# Mutating a nanobody against a CMP/dCMP-type deaminase domain

The surface this nanobody covers is mostly loops, bordered by helix and strand residues, and it mixes hydrophobic side chains with charged and polar ones. It belongs to a CMP/dCMP-type deaminase domain-containing protein from the PVC group of bacteria.

Target sequence: MVGQEEGKDDLKTRGFGKMSWVVAGLAAAWIWTAAAGAQDKLPPEQIVPTVRQPTLRKLHPEKDALVRERIELYRAKLPEQYRRRNNFAWACAKIKGMDKVEFYAHSGIQSLDDFSGKIAAELADISLKPQKGRYKALCVNQNDVVDGNDCWVRTVDTEYKIIEDMATRLPDVSVKGRIKLYTDLPPCASCWNAMKQFMAEYTNVHMSVLYRSK

Starting nanobody: QVQLQESGGGTVQPGGSLKLSCSAAPEDVDINITAGWFRQAPGQEREFVAGINGDGDNTYYADSVKGRFTISRDNAMNAVYLQMNSVKAEDTAVYYCAATAFRAFGFKADYYDYWGQGTQVTVSS

Predicted starting complex, target first:
Amino acid sequence: MVGQEEGKDDLKTRGFGKMSWVVAGLAAAWIWTAAAGAQDKLPPEQIVPTVRQPTLRKLHPEKDALVRERIELYRAKLPEQYRRRNNFAWACAKIKGMDKVEFYAHSGIQSLDDFSGKIAAELADISLKPQKGRYKALCVNQNDVVDGNDCWVRTVDTEYKIIEDMATRLPDVSVKGRIKLYTDLPPCASCWNAMKQFMAEYTNVHMSVLYRSK
Amino acid sequence: QVQLQESGGGTVQPGGSLKLSCSAAPEDVDINITAGWFRQAPGQEREFVAGINGDGDNTYYADSVKGRFTISRDNAMNAVYLQMNSVKAEDTAVYYCAATAFRAFGFKADYYDYWGQGTQVTVSS
Repeated sequence: MVGQEEGKDDLKTRGFGKMSWVVAGLAAAWIWTAAAGAQDKLPPEQIVPTVRQPTLRKLHPEKDALVRERIELYRAKLPEQYRRRNNFAWACAKIKGMDKVEFYAHSGIQSLDDFSGKIAAELADISLKPQKGRYKALCVNQNDVVDGNDCWVRTVDTEYKIIEDMATRLPDVSVKGRIKLYTDLPPCASCWNAMKQFMAEYTNVHMSVLYRSK
Repeated sequence: QVQLQESGGGTVQPGGSLKLSCSAAPEDVDINITAGWFRQAPGQEREFVAGINGDGDNTYYADSVKGRFTISRDNAMNAVYLQMNSVKAEDTAVYYCAATAFRAFGFKADYYDYWGQGTQVTVSS
């Protein structure tokens, strides 16, 4: 798998496959830590959430040239009308014990039912809307306002679909690895929150997010 | 961890003006994505005041400050500002700069990842 050969994994701990994702009750701890922040005082640094979160930066034309080639290769698998609209995301996961290395999703593709058999076969490895999501999605409206007017729960977003797909393949939460995730648009609050939930559950996995600069 | 630093707080007369500043070291966080100001009066919950996205063209204001306060940014300085005009006694609070690594606005404090220490604004005659 191409993504497994892209670099060294500097994560500390190799995991053991003892626990299922059902132990995900531990993931709620990061939510409570954020909610428990002091409301009555100036916030000293100790009330800032300590929850692990992804790093975020813009895609660089030269430094990320090989990543850009992979992104465009997977984008080209889509029918033409999907290549230039809505959101596209790609990820490379170097996680010990997971066979699938590269993931991709499009915000307009929730299932393959409406595609011809040939197109559906070419897209068989795309990340789709989960039947039952493992991570809580937030309500975000078209102006990127959380709990704003006319918001909808963002279970159709590309980053969400990718991390849900990864989670179905990782029953052992102790696994070690790194994920590089690219998205055309910066993550919305819902996807960012879902990524924090993922990292709270898979404590030995690190995530870097790249987004397209214009 | 990322550190945001507010400045510019102090005492101002009703009807006066004050400008708050918030900065971060460039290598610590890209506040160009979403930044905002919150405030907290004694005994009150921290409330949203204003927000600005990373592109700089989308701004949002609490109804209580619309037309009086202006949020702006200087991406080269990695800084966000709150211009407070026509201040009222009700504006007395500790003002906090907040930032997140995503482009959506949230009206709840727990949606923001990074916080400053706060700066006191006191409106008194």

All structures and outcomes here are computed, not measured, with rankings based on how a structure prediction model rates each design's interface. Each design mutates the parent, the best nanobody so far. Residues are numbered sequentially along each chain, not by an antibody scheme, and CDR1 to CDR3 are the nanobody's binding loops.

1. Aspartate 30 to tyrosine in CDR1 comes with tyrosine 60 to tryptophan in CDR2. The starting nanobody has no reliable placement on the target, so neither residue has contacts to report. The design ranks lower. Its own placement is also uncertain, leaving the drop unexplained.

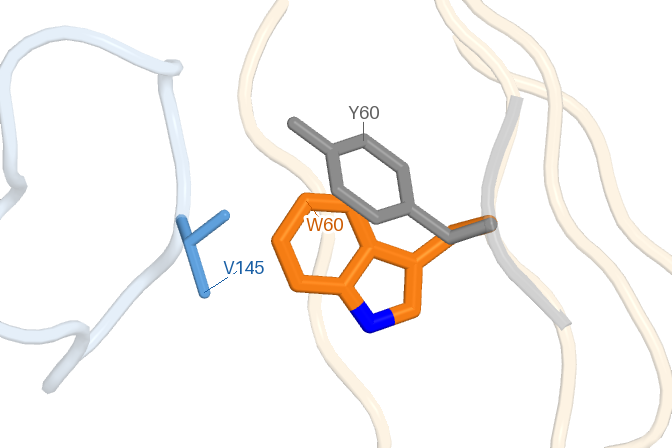
Tyrosine 60 to tryptophan near target Val145, with the parent overlaid on the new pose, the old side chain in gray, the new in orange and the target in blue. Throughout, dashed lines are the polar contacts of just the one model drawn; the discussion ignores those that don't recur across predictions.

2. Aspartate 30 to glutamate is paired with alanine 104 to glycine in CDR3, on the same unplaced parent. This design ranks far higher and becomes the parent. It has a defined pose, in which Glu30 grazes target Leu56 and Tyr211, and Gly104 grazes target Asp144. Glycine may give CDR3 the room or flexibility to settle, but neither mutation is tested alone.

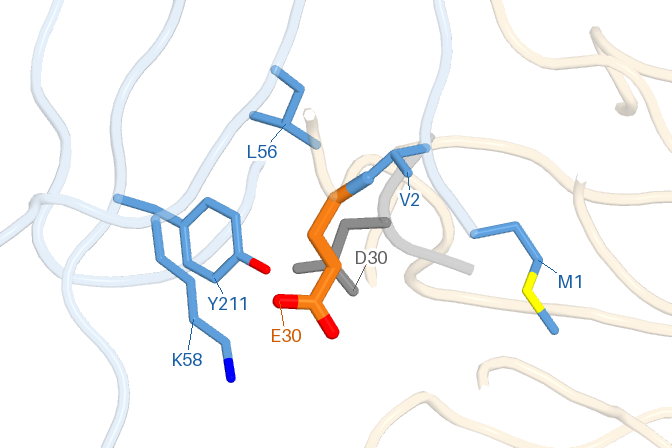
Aspartate 30 to glutamate, overlaid near target Leu56, Lys58 and Tyr211.

3. The mutations are aspartate 28 to phenylalanine in CDR1 and arginine 103 to glutamate in CDR3. Asp28 has no lasting contact. Arg103, though near the like-charged target Arg154, forms a salt bridge with target Asp144, lies against Leu185, Pro186 and Cys188, and hydrogen-bonds to the backbone of Pro186 and Pro187. The result ranks far lower and cannot be placed reliably. Putting a negative charge beside target Asp144 is a plausible cause.

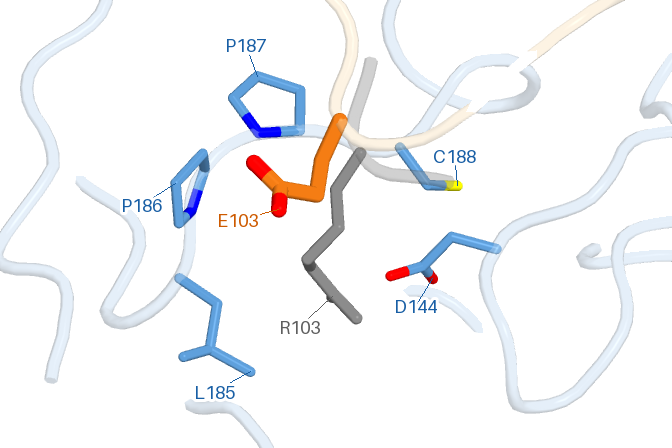
Arginine 103 to glutamate, with target Asp144 and Leu185 through Cys188.

4. Isoleucine 33 to leucine in CDR1 and aspartate 55 to glutamate in CDR2 alter two residues with no consistent hold on the target. The design ranks higher, and both mutations carry forward. The nanobody sits differently, but neither new residue engages the target, so their contacts do not explain the gain.

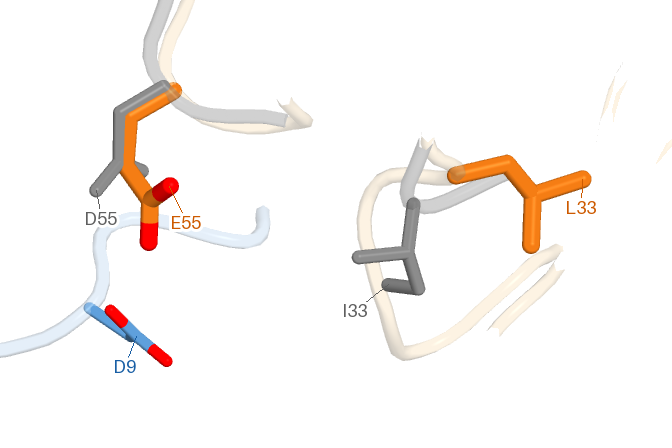
Isoleucine 33 to leucine and aspartate 55 to glutamate, overlaid, with target Asp9.

5. Asparagine 53 to arginine in CDR2 accompanies alanine 101 to proline in CDR3. Asn53 has no stable partner, while Ala101 rests on target Trp192. Ranking higher, this becomes the parent. Arg53 hydrogen-bonds to the backbone of target Asn143, and Pro101 keeps the tryptophan contact. As the pose shifts, Arg103 regains target Leu185 and Tyr114 meets target Gln53, while Tyr60 and Phe107 leave target Val145. The new bond, a stiffer loop or both may help.

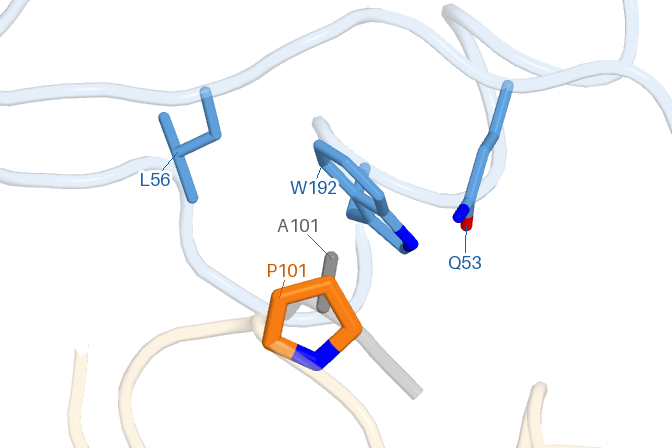
Alanine 101 to proline, with target Gln53, Leu56 and Trp192.

6. Glycine 106 to alanine adds a methyl group where CDR3 only brushes target Val146. The design ranks higher and takes over as parent. Ala106 sits against that valine, and a shift in pose returns Phe107 to target Val145. The methyl probably fills a small hydrophobic gap.

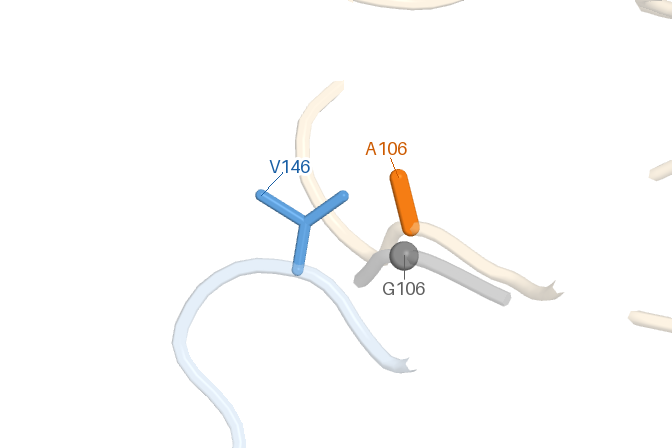
Glycine 106 to alanine, with target Val146.

7. Glycine 104 to arginine and lysine 108 to phenylalanine change CDR3 residues that lightly touch target Asp144 and Asp147, respectively. Together they rank far lower, with no dependable pose. Arginine may be too large for position 104, or losing the lysine's charge near an aspartate may matter.

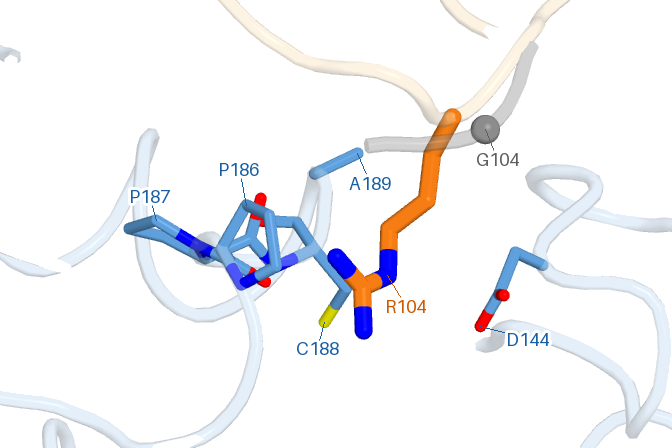
Glycine 104 to arginine, laid onto the parent's pose, with target Asp144 and Pro186 through Ala189.

8. Isoleucine 31 to tryptophan in CDR1 joins aspartate 113 to serine in CDR3. Ile31 nestles against target Leu56 and Tyr211, while Asp113 hydrogen-bonds to target Trp192 and forms a salt bridge with target Lys196. The design ranks lower. In its altered pose, Trp31 has no regular contact and Ser113 hydrogen-bonds to target Gln53 instead. Either set of lost interactions could be responsible.

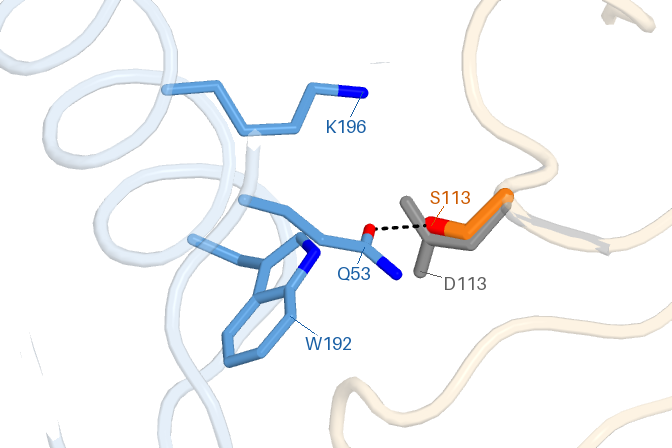
Aspartate 113 to serine, overlaid near target Gln53, Trp192 and Lys196.

9. Aspartate 113 to tyrosine replaces that same partner of target Trp192 and Lys196, this time alone. It ranks below the parent. The pose shifts and the ring lies against target Gln53, Trp192 and Lys196, but the hydrogen bond and salt bridge are gone. Extra packing apparently does not replace a well-placed carboxylate.

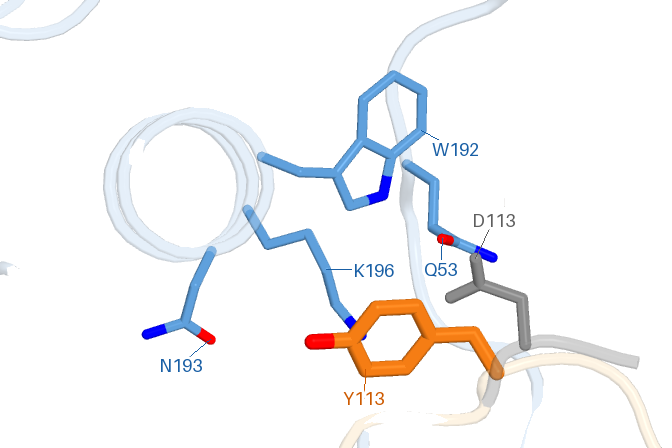
Aspartate 113 to tyrosine, with target Gln53, Trp192, Asn193 and Lys196.

10. Arginine 103 to tyrosine comes with tyrosine 114 to threonine, also in CDR3. Arg103 links target Asp144 to the Pro186 loop, and Tyr114 both leans on and hydrogen-bonds to target Gln53. The ranking is far lower. In a different pose, Tyr103 still touches target Asp144 and Pro186 but loses the salt bridge and the bond to Pro186, while Thr114 disengages. Both losses may contribute.

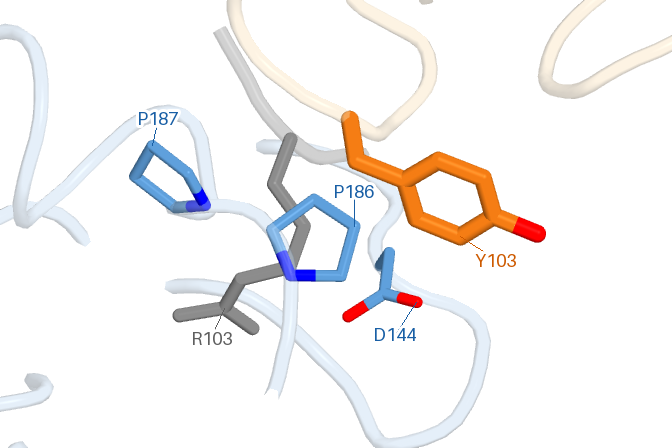
Arginine 103 to tyrosine, overlaid near target Asp144, Pro186 and Pro187.

11. Phenylalanine 105 to serine changes a CDR3 residue whose backbone hydrogen-bonds to the backbone of target Asp144 and Val146. This single mutation ranks far lower. The pose changes but both bonds survive, so they do not explain the fall. The ring may help shape the loop.

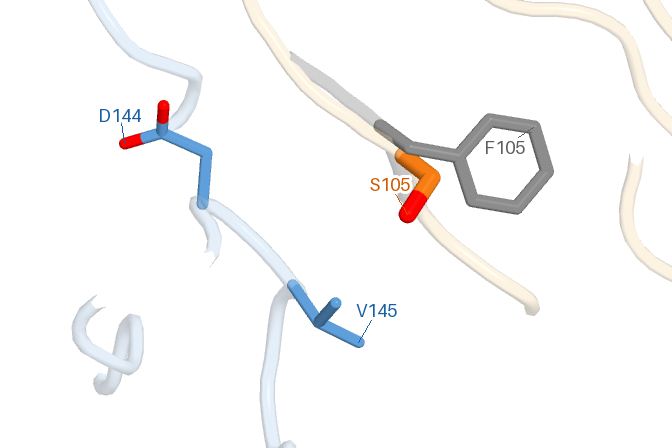
Phenylalanine 105 to serine, overlaid near target Asp144 and Val145.

12. Arginine 103 to glutamate returns, now with phenylalanine 107 to alanine in CDR3. In the parent, Arg103 pairs with target Asp144 and Phe107 covers target Val145. The design ranks lower and docks differently. Glu103 keeps only its packing with target Pro186 and its backbone bond to Pro187, and Ala107 loses the valine. Charge reversal and reduced hydrophobic contact are both likely costs.

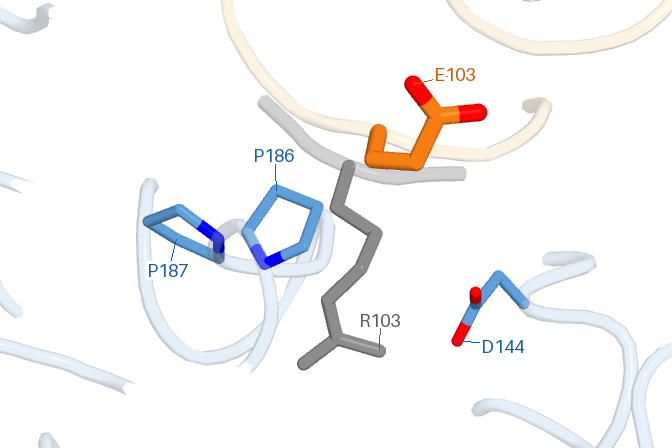
Arginine 103 to glutamate, overlaid near target Asp144, Pro186 and Pro187.

13. Phenylalanine 102 to leucine and phenylalanine 105 to glutamine replace two CDR3 rings. Phe102 presses against target Cys188, Ala189 and Trp192, while Phe105 makes its backbone bonds to target Asp144 and Val146. The pair ranks far lower, and the model finds no convincing placement. This fits a need for the ring at 105, though the part played by Leu102 is unresolved.

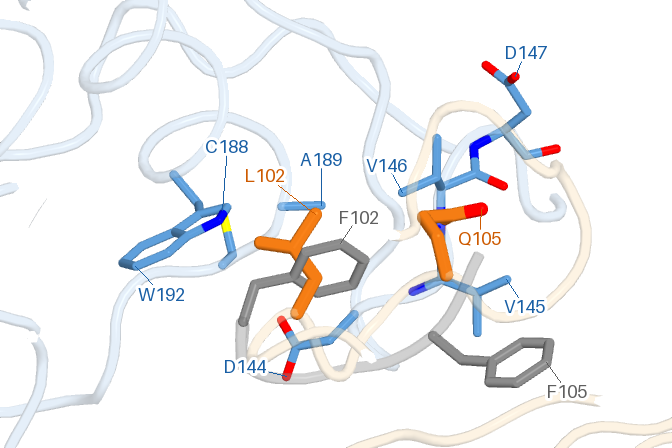
Phenylalanine 102 to leucine and phenylalanine 105 to glutamine, laid onto the parent's pose, with target Asp144 through Asp147, Cys188, Ala189 and Trp192.

14. Isoleucine 31 to leucine is combined with aspartate 113 to tyrosine. Ile31 touches target Leu56 and Tyr211, and Asp113 bonds to target Trp192 and Lys196. The combination ranks far lower. In the changed pose, Tyr113 has the same partners as in design 9, but Leu31 makes no lasting contact. Since tyrosine alone costs less, leucine seems to add to the loss, perhaps because its branching fits the patch poorly.

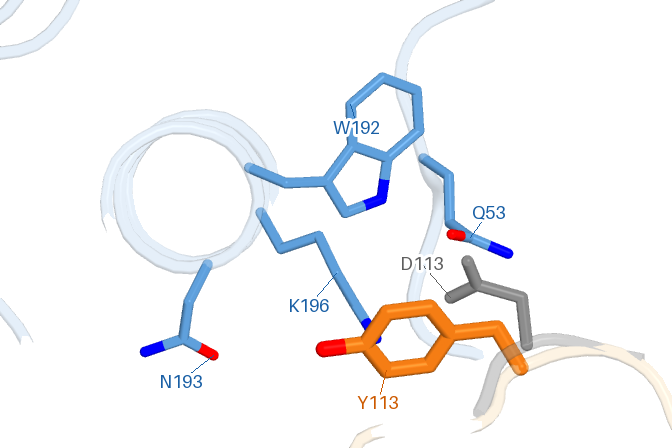
Aspartate 113 to tyrosine, overlaid near target Gln53, Trp192, Asn193 and Lys196.

15. Alanine 106 to leucine enlarges the residue on target Val146, and aspartate 113 to asparagine neutralizes the partner of target Trp192 and Lys196. This design ranks far below the parent and has no trustworthy pose. Crowding at the valine, the missing charge or both could explain it.

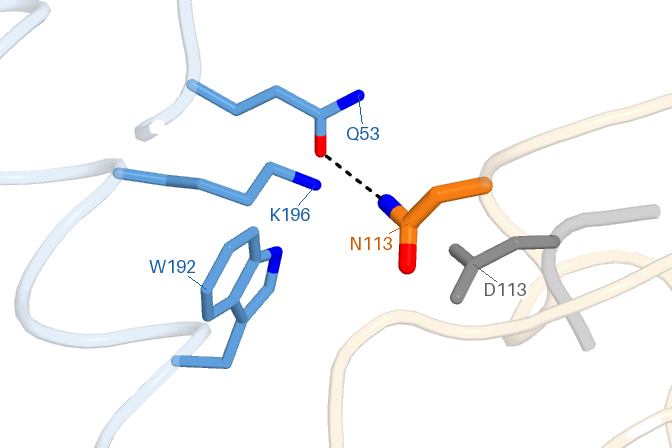
Aspartate 113 to asparagine, with target Gln53, Trp192 and Lys196.

16. Asparagine 32 to lysine and alanine 35 to methionine change CDR1 residues with no persistent target contact. The design ranks about the same, and the parent stays. Although the pose shifts, neither new side chain finds a partner, which probably explains the tolerance.

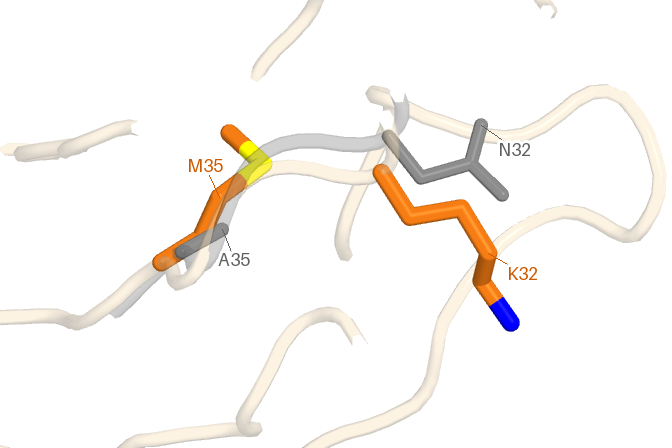
Asparagine 32 to lysine and alanine 35 to methionine, with no target residue close enough to draw.

17. Glutamate 30 to serine accompanies aspartate 113 to valine. Glu30 has no firm contact in this parent, whereas Asp113 holds target Trp192 and Lys196. The design ranks far lower. The nanobody sits differently, with Ser30 unengaged and Val113 touching only target Gln53. Losing the aspartate's polar bonds is the likelier cause, in line with the other mutations at 113.

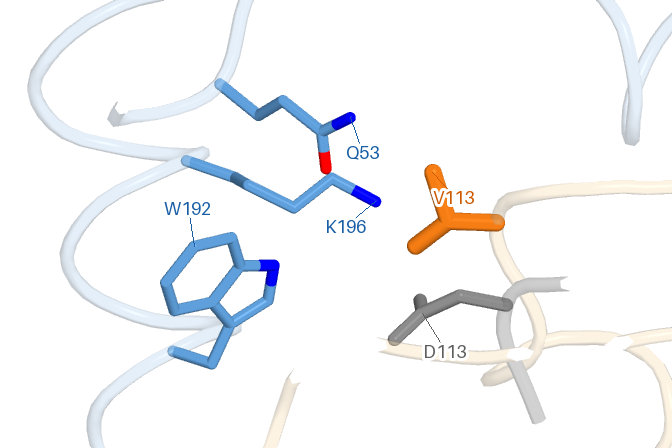
Aspartate 113 to valine, with target Gln53, Trp192 and Lys196.

The best overall is design 6, which ranks far higher than the start and has a confidently predicted interface. Its mutations give it Glu30, Leu33, Arg53, Glu55, Pro101, Gly104 and Ala106.

Final nanobody: QVQLQESGGGTVQPGGSLKLSCSAAPEDVEINLTAGWFRQAPGQEREFVAGIRGEGDNTYYADSVKGRFTISRDNAMNAVYLQMNSVKAEDTAVYYCAATPFRGFAFKADYYDYWGQGTQVTVSS

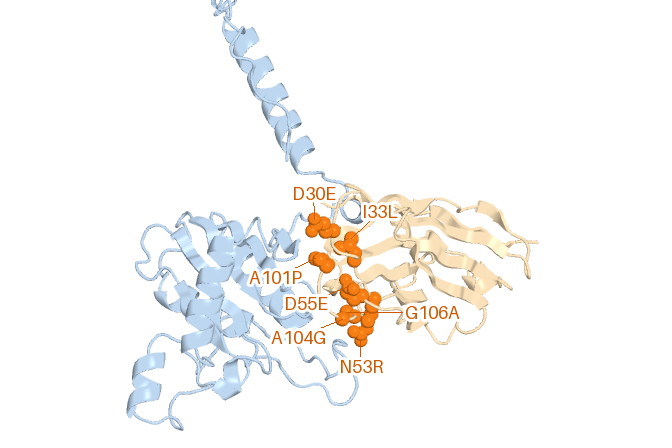
The final complex, with the target in pale blue, the nanobody in pale orange and side chains that differ from the start as orange spheres.

The predictions favor an interface carried mainly by CDR3, with two charged anchors. Arginine at 103 links target Asp144 to the Pro186 loop, and aspartate at 113 meets target Trp192 and Lys196. Around them, the modelled fit uses rings: Pro101 and Phe102 on target Trp192, Phe107 on target Val145, Tyr111 on target Leu138 and Val146, and Tyr114 on target Gln53. Phenylalanine is preferred at 105, even though it bonds through its backbone, and is flanked by small residues, glycine at 104 and alanine at 106. Outside CDR3, Ile31 covers target Leu56 and Tyr211, and Arg53 reaches the backbone of target Asn143.

The predictions argue against removing either anchor's charge, shrinking the aromatic residues, replacing Ile31 with leucine or tryptophan, or putting large side chains at 104 and 106. Single mutations support this advice for Phe105, Ala106 and Asp113, while the rest relies on paired mutations and modelled contacts.